Mutations in a minibinder against a Caldanaerobius CobQ/CobB/MinD/ParA protein

A phenylalanine sits in a loop at the binding site, among nonpolar side chains and several aspartates and arginines. It belongs to the target, a CobQ/CobB/MinD/ParA nucleotide binding domain-containing protein from Caldanaerobius.

The target sequence, possibly a single domain, is: MKELYIIVGHYGSGKTEIALNLAIKLLDEGKGPINLVDLDFINPYFRSRNFTEQYKEMGINIISTEEHYRTLDMPALSPRIFGALQDYKPTVFDVGGDDVGALALGYFYNYLSKMNYEMWYVINANRPMTATAEKAYNYLVSIERASRLKVTHLLNNTHLLHETTVQDIKKGNELCRELSKLCGLPIKYTVGKKEILEGIKDVAGEVFYIKNINSHLLMEAIK

The starting 85-residue minibinder is: NLFLEFLQLAMIVGREMGDIGFVSPSGKKIVEQAIELAKKLLNDPDAFKEFMSDMPADYDPDVMREILERILKEFEERKKWMDSQ

In silico complex, binder last:
Amino acid sequence: MKELYIIVGHYGSGKTEIALNLAIKLLDEGKGPINLVDLDFINPYFRSRNFTEQYKEMGINIISTEEHYRTLDMPALSPRIFGALQDYKPTVFDVGGDDVGALALGYFYNYLSKMNYEMWYVINANRPMTATAEKAYNYLVSIERASRLKVTHLLNNTHLLHETTVQDIKKGNELCRELSKLCGLPIKYTVGKKEILEGIKDVAGEVFYIKNINSHLLMEAIK
Amino acid sequence: NLFLEFLQLAMIVGREMGDIGFVSPSGKKIVEQAIELAKKLLNDPDAFKEFMSDMPADYDPDVMREILERILKEFEERKKWMDSQ
């Protein structure tokens, strides 16, 4: 069965980092090669050909529209996205933003609605739009209306980047548990660095370890 | 394709909103362009018809107008924030 993951979340939720770490996790499980579909047309992570080639050598096929927009006045979605939806490879969608990113999913609705997918709603309780369970729920409803798809799981990725504390993670746990009650969705993961998560006895869902948040941004700068 | 043009502008605005903020002259211009396009879609029936024809079939026009109104409001809030910096 083809594995399909759709990662959504409000700005600053960390969804891109989660999408990358999921792709790496799937590789470590021997499920490679992996498709990573970037539905952010101006995503700086995926601009460099060297960056894309490095991921491809690891077994991650990055699919984006960057190379197309350089020669056209208007953007176009890559035909490779349709190919990725129909191949055997596990596929992770990193979805931009908000209602807009959800509309991008709607463009692929006729394919996605027929597939068994997991749609992960990534929550950072430190971001204003998702700082309460009610606000996070309203955003979830907005994503579902715009995409015509259903969110399937919640993820707690509450952080302040390098300044993330145990209290930030616990704040996110409480919010996600309240949201889970409101929407009836399970909490799949609490996300964070190992040294922080090991200090918490009562995480919501299971742990998802991230070694270096935003570490892939530094790869483009090194080159 | 008017839908894809809007999507690109909106995703660039989203990137500018998602990072812990800096304000650039090019970022302000892009936000202004996105606002102008969203208003055109909501106020010009021919533009809206073109936009909807570029979408998957059977999308409810009233739901789409509601979504565009929310997106426009978010863009205007972003512009207010940028102007206050």

All structures and outcomes here are computed predictions, and none has been checked by experiment. The binder meets the target mainly through helices 1 and 4. Each mutant is made from, and compared with, the baseline, meaning the best design so far. Mutations are always in the binder.

G14M replaces a helix 1 glycine that only grazes target Tyr11. Against the baseline, the mutant wins on predicted affinity by a wide margin. Met14 lies against target Ile42, Asp98 and Val100, probably filling space that glycine leaves empty. The pose also shifts: binder Gln8, Met11 and Ile12 gain contacts, while Phe3 and Leu7 lose some. G14M is carried forward.

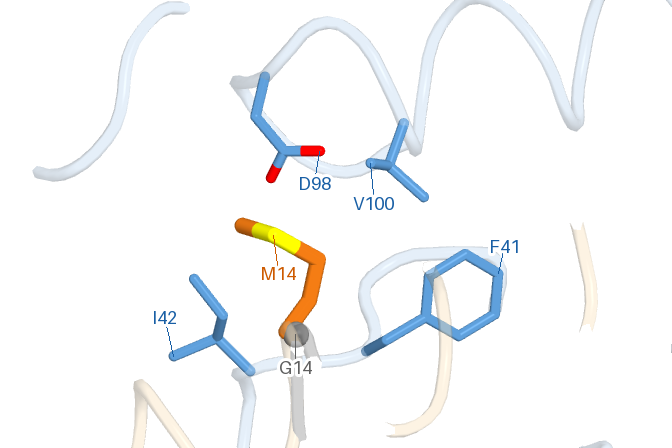
G14M near target Phe41, Ile42, Asp98 and Val100, with the old binder laid onto the new pose, the old residue gray, the new one orange and target residues blue. The close-ups each come from a single predicted structure, whose polar contacts are dashed; the text follows the consensus of the predictions, so the two can differ.

L7V shortens a helix 1 leucine that rests on target Leu103 and Ala104. The mutation is predicted to make a much poorer binder and is dropped. Val7 only skims target Val100 and Ala104, which suggests that this nonpolar patch needs the reach of leucine.

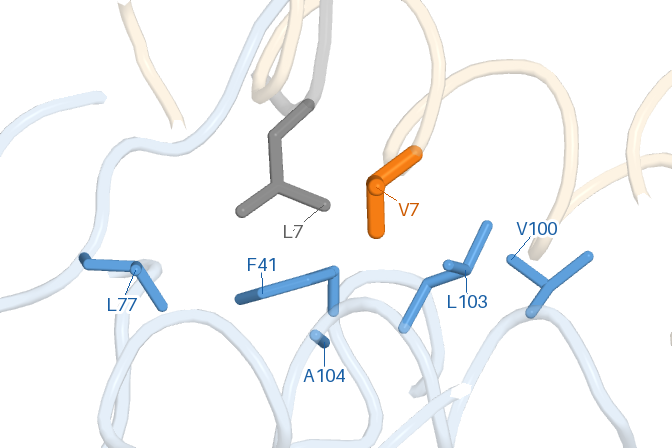
L7V with target Val100, Leu103 and Ala104.

M11I alters a helix 1 methionine touching target Phe41, Tyr69, Ala76 and Leu77. The modelled interface binds better, and the mutant becomes the baseline. Ile11 keeps all these partners except Tyr69, while binder Leu7, Arg15 and Met17 gain packing against target Tyr107, Thr65 and Ile42, respectively. A less flexible hydrophobic side chain may seat the helix more snugly.

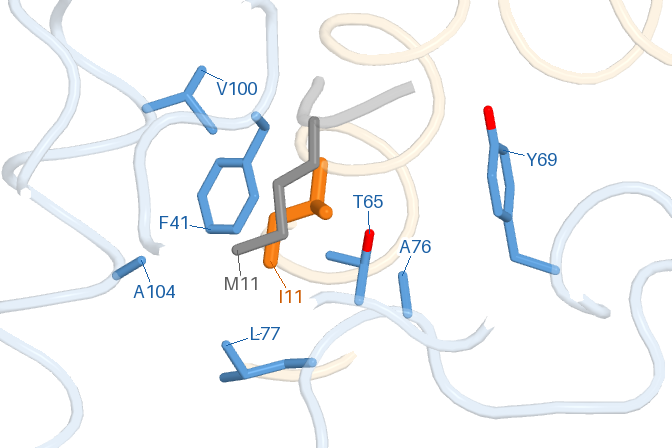
M11I with target Phe41, Tyr69, Ala76 and Leu77.

L4K, L7K and R15L come together in helix 1. Leu4 touches target Tyr107, and Leu7 touches target Leu103, Ala104 and Tyr107. Arg15 lies against target Phe41 and Arg47 and hydrogen-bonds to target Thr65, Glu66 and Tyr69. The mutant loses heavily on predicted affinity and is discarded. It has no reliable placement on the target. Charged lysines on a nonpolar surface are a plausible cause, but the three effects cannot be separated.

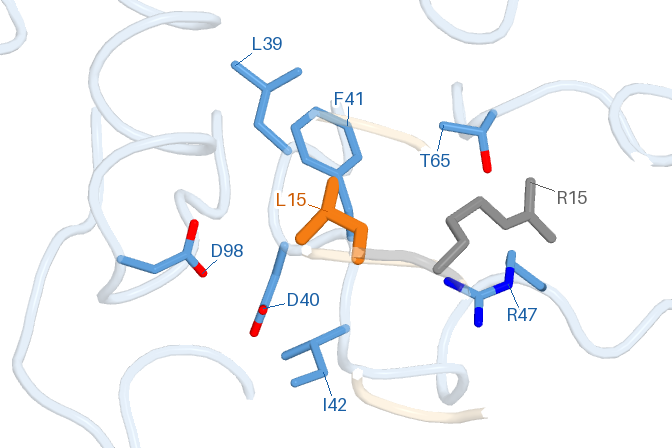
R15L, laid onto the earlier design's pose, near target Phe41, Ile42, Arg47 and Thr65.

R15Q changes the same arginine, alongside A38V in helix 2 and D58N in a loop. Ala38 has no lasting target contact, and the backbone of Asp58 hydrogen-bonds to target Arg148. Together the mutations make a better predicted binder, and all three are kept. Gln15 touches target Phe41 and hydrogen-bonds to target Thr65 and, through its backbone, to target Arg70. Val38 stays out of contact, and Asn58 keeps the backbone bond. Binder Phe6 now reaches target Leu103, and Gln8 bonds to the backbone of target Met74. Removing a positive charge beside target Arg47 may help, although no mutant isolates that effect.

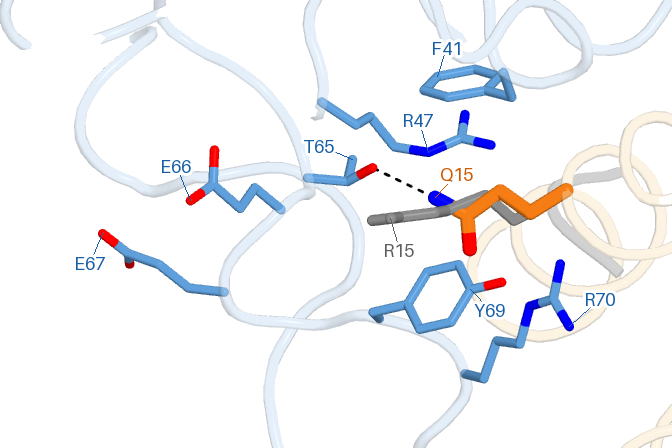
R15Q with target Phe41, Arg47, Thr65 and Arg70.

Q8N shortens a helix 1 glutamine that touches target Pro75 and hydrogen-bonds to the backbone of target Met74 and Ala76. The modelled interface binds about as well as before, so the baseline stands. Asn8 loses the Met74 bond but keeps the Ala76 bond and the Pro75 contact, which apparently suffice.

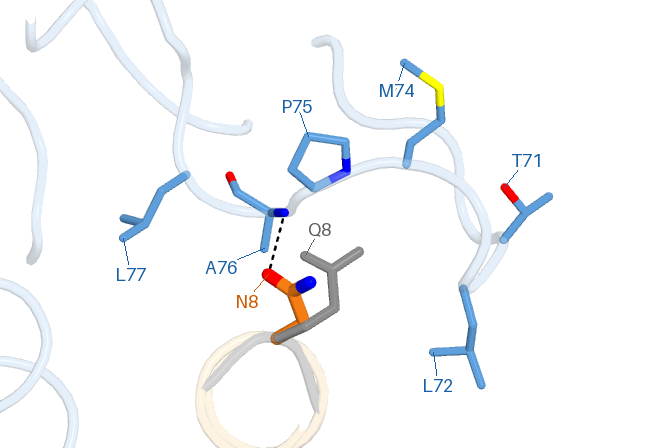
Q8N with target Met74, Pro75 and Ala76.

V63T introduces a hydroxyl in helix 4, where valine leans on target Arg145. The mutant roughly ties on predicted affinity and is not adopted. Thr63 makes the same contact, probably because its shape resembles that of valine.

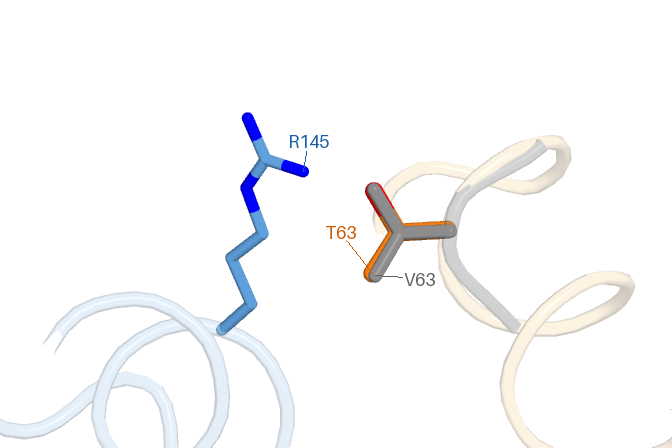
V63T beside target Arg145.

F6L, Q8R and R70L involve both contact helices. Phe6 touches target Leu103, Gln8 bonds to the backbone of target Met74 and Ala76, and binder Arg70 in helix 4 forms a salt bridge with target Asp99. The combination is expected to make a far poorer binder and is dropped. No dependable bound structure emerges. Leucine cannot form the salt bridge, but the other mutations may also contribute.

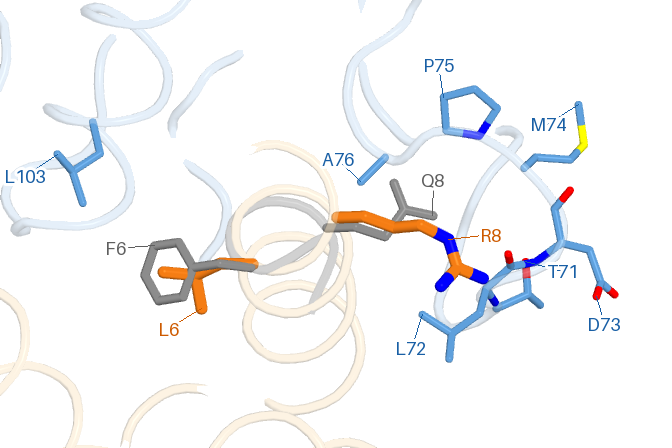
Q8R and F6L, laid onto the earlier design's pose, near target Met74, Pro75, Ala76 and Leu103.

Q8N returns with M52L in helix 3 and K80A in helix 4. Of the old residues, only Gln8 steadily engages the target, at the loop around Pro75. Computed binding is essentially unchanged, and the baseline stays. Here Asn8 bonds to the backbone of target Met74 instead of Ala76, and binder Leu9 leaves target Leu72. The shorter amide again seems adequate, while Leu52 and Ala80 remain off the interface.

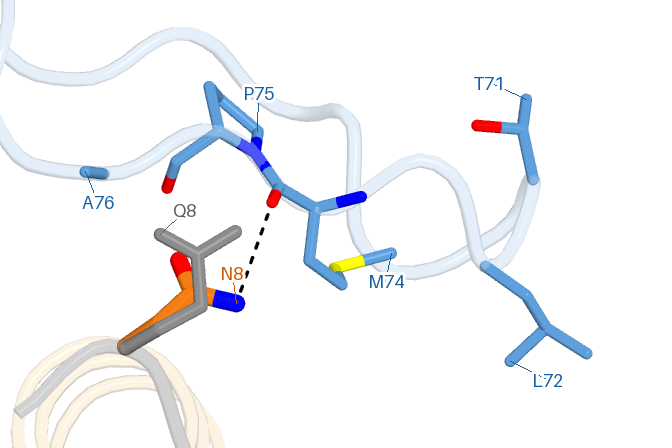
Q8N in the triple mutant, with target Leu72, Met74, Pro75 and Ala76.

F22I replaces a loop phenylalanine with no persistent target contact. The mutant loses on predicted affinity and is set aside. Ile22 has no such contact either, so the contacts do not explain the loss.

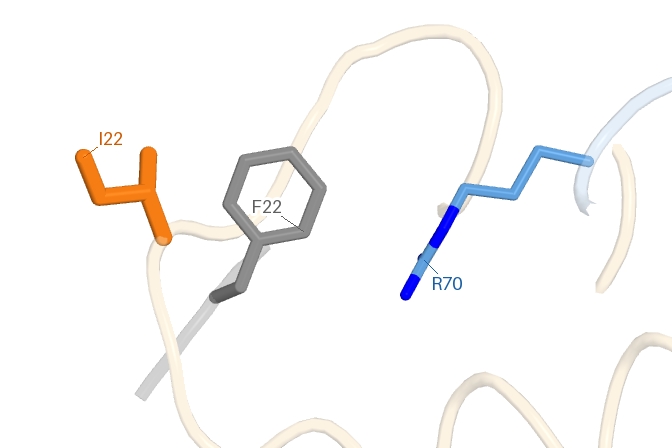
F22I near target Arg70.

E77A removes a helix 4 charge that has no regular partner on the target. It makes a roughly equivalent predicted binder and is not retained. Ala77 also stays clear of the target, consistent with a position that matters little to the interface.

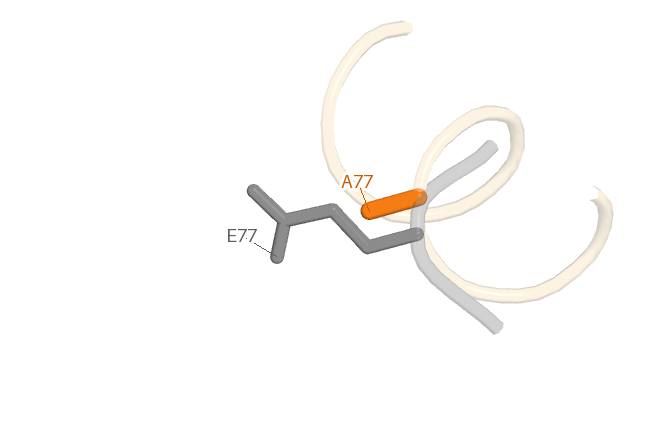
E77A, with no target residue near enough to draw.

I67H changes a helix 4 isoleucine nestled against target Asp99, Leu103 and Ala146. The modelled interface binds worse, so isoleucine stays. His67 keeps these neighbors and even adds a hydrogen bond to Asp99. That bond may not repay the cost of placing a polar ring in a partly nonpolar site. Binder Glu74 also ends up near the like-charged target Asp99.

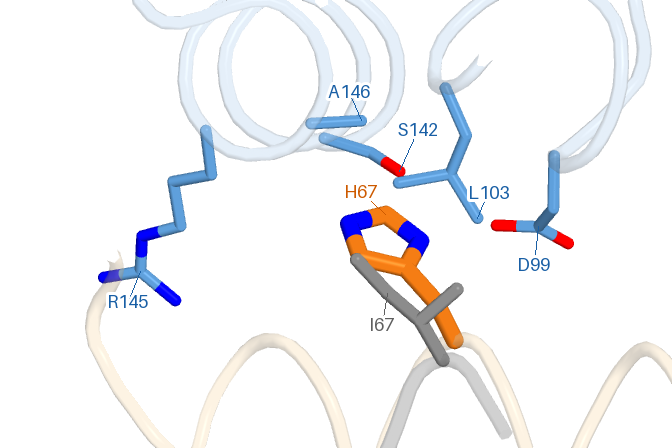
I67H with target Asp99, Leu103 and Ala146.

R70T replaces the binder arginine that pairs with target Asp99. The mutant falls far behind the baseline on predicted affinity and is rejected. Short, neutral Thr70 scarcely reaches the aspartate, and new contacts from binder Gln15 and Pro56 do not compensate. This single mutation points to the salt bridge as an important anchor.

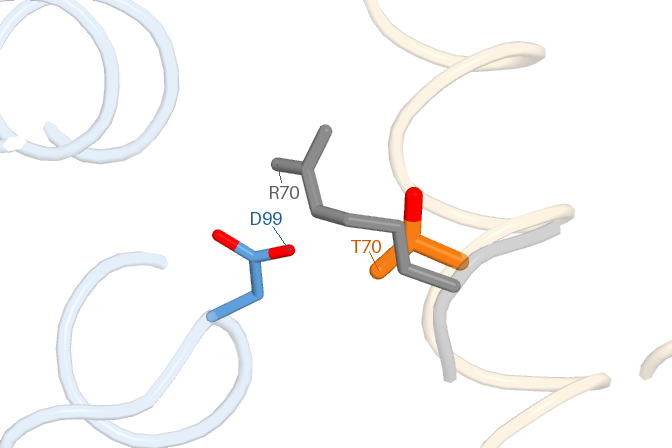
R70T beside target Asp99.

L7N, I12L and R70I are combined. Leu7 rests on target Leu103, Ala104 and Tyr107, Ile12 in helix 1 touches target Leu72, and binder Arg70 pairs with target Asp99. The result is a much poorer predicted binder, which is dropped. Its position on the target is uncertain. The loss agrees with the single mutants at positions 7 and 70, and leaves the effect of I12L unknown.

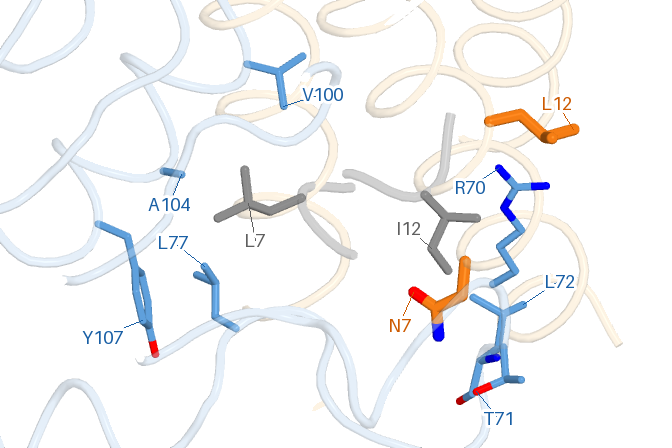
L7N and I12L, laid onto the earlier design's pose, near target Leu72, Val100, Ala104 and Tyr107.

S26K lengthens a helix 2 serine that lacks a stable target contact. The computed interface binds much as before, and the baseline is kept. Lys26 merely brushes target Thr71, probably too lightly to matter.

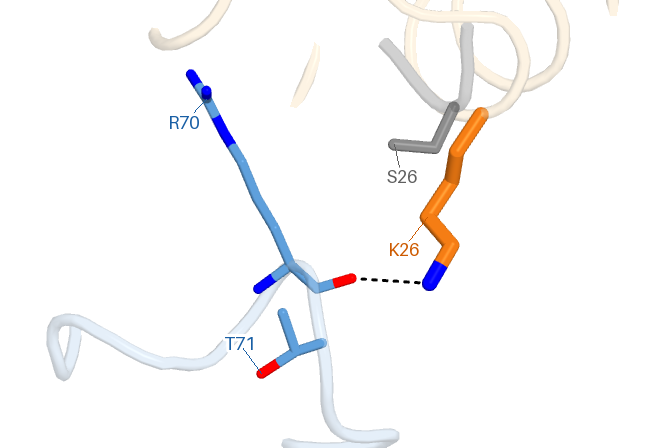
S26K near target Arg70 and Thr71.

E16I, E50K and V63F alter helices 1, 3 and 4. Glu16 forms a salt bridge with target Arg70, Glu50 has no lasting target contact, and Val63 touches target Arg145. The mutant loses on predicted affinity and is not carried forward. Ile16 trades the salt bridge for contact with target Tyr69, Lys50 stays unengaged, and Phe63 touches target Arg145 and Ala146. Among other changes, binder Asp60 gains a salt bridge to target Arg145, and Leu9 leaves target Leu72. Losing the Glu16 pairing may outweigh the gains, but no mutation can be singled out.

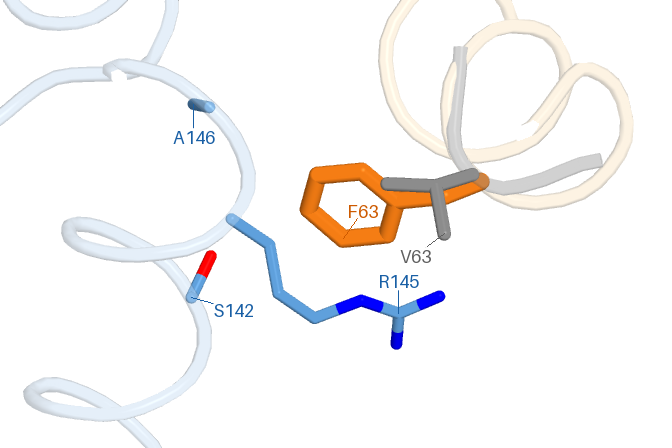
V63F with target Ser142, Arg145 and Ala146.

The best design overall carries M11I, G14M, R15Q, A38V and D58N. Its interface is modelled with confidence, and it is predicted to bind far better than the start.

Its sequence is: NLFLEFLQLAIIVMQEMGDIGFVSPSGKKIVEQAIELVKKLLNDPDAFKEFMSDMPANYDPDVMREILERILKEFEERKKWMDSQ

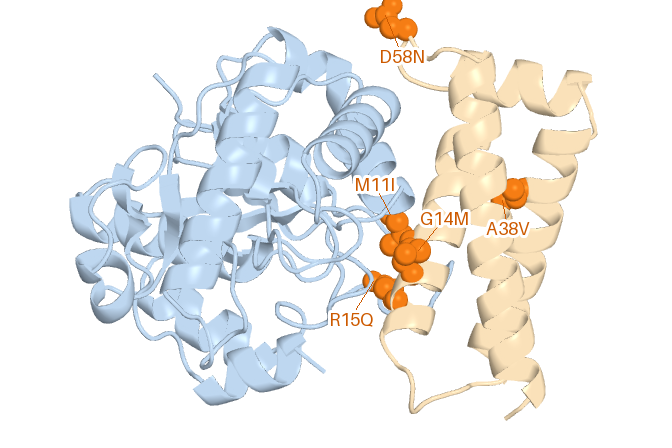
The final complex, with the target pale blue, the binder pale orange and side chains that differ from the start as orange spheres.

Against this target, the predictions favor a well-filled hydrophobic face on binder helix 1: leucine at 7 against target Leu103, Ala104 and Tyr107, isoleucine at 11 against target Phe41, Ala76 and Leu77, and methionine at 14 against target Asp98 and Val100. Neutral amides suit the neighboring target loops, with glutamine or asparagine at 8 and, less certainly, glutamine at 15. On helix 4 they favor nonpolar isoleucine at 67 and arginine at 70 to pair with target Asp99. Glutamate at 16, opposite target Arg70, is probably worth keeping, while positions 26, 63 and 77 tolerate the single mutations tried. The predictions argue against a shorter side chain at 7, histidine at 67, loss of the arginine at 70 and isoleucine at 22. They also disfavor polar or charged residues on the hydrophobic face, though that evidence comes only from combined mutations.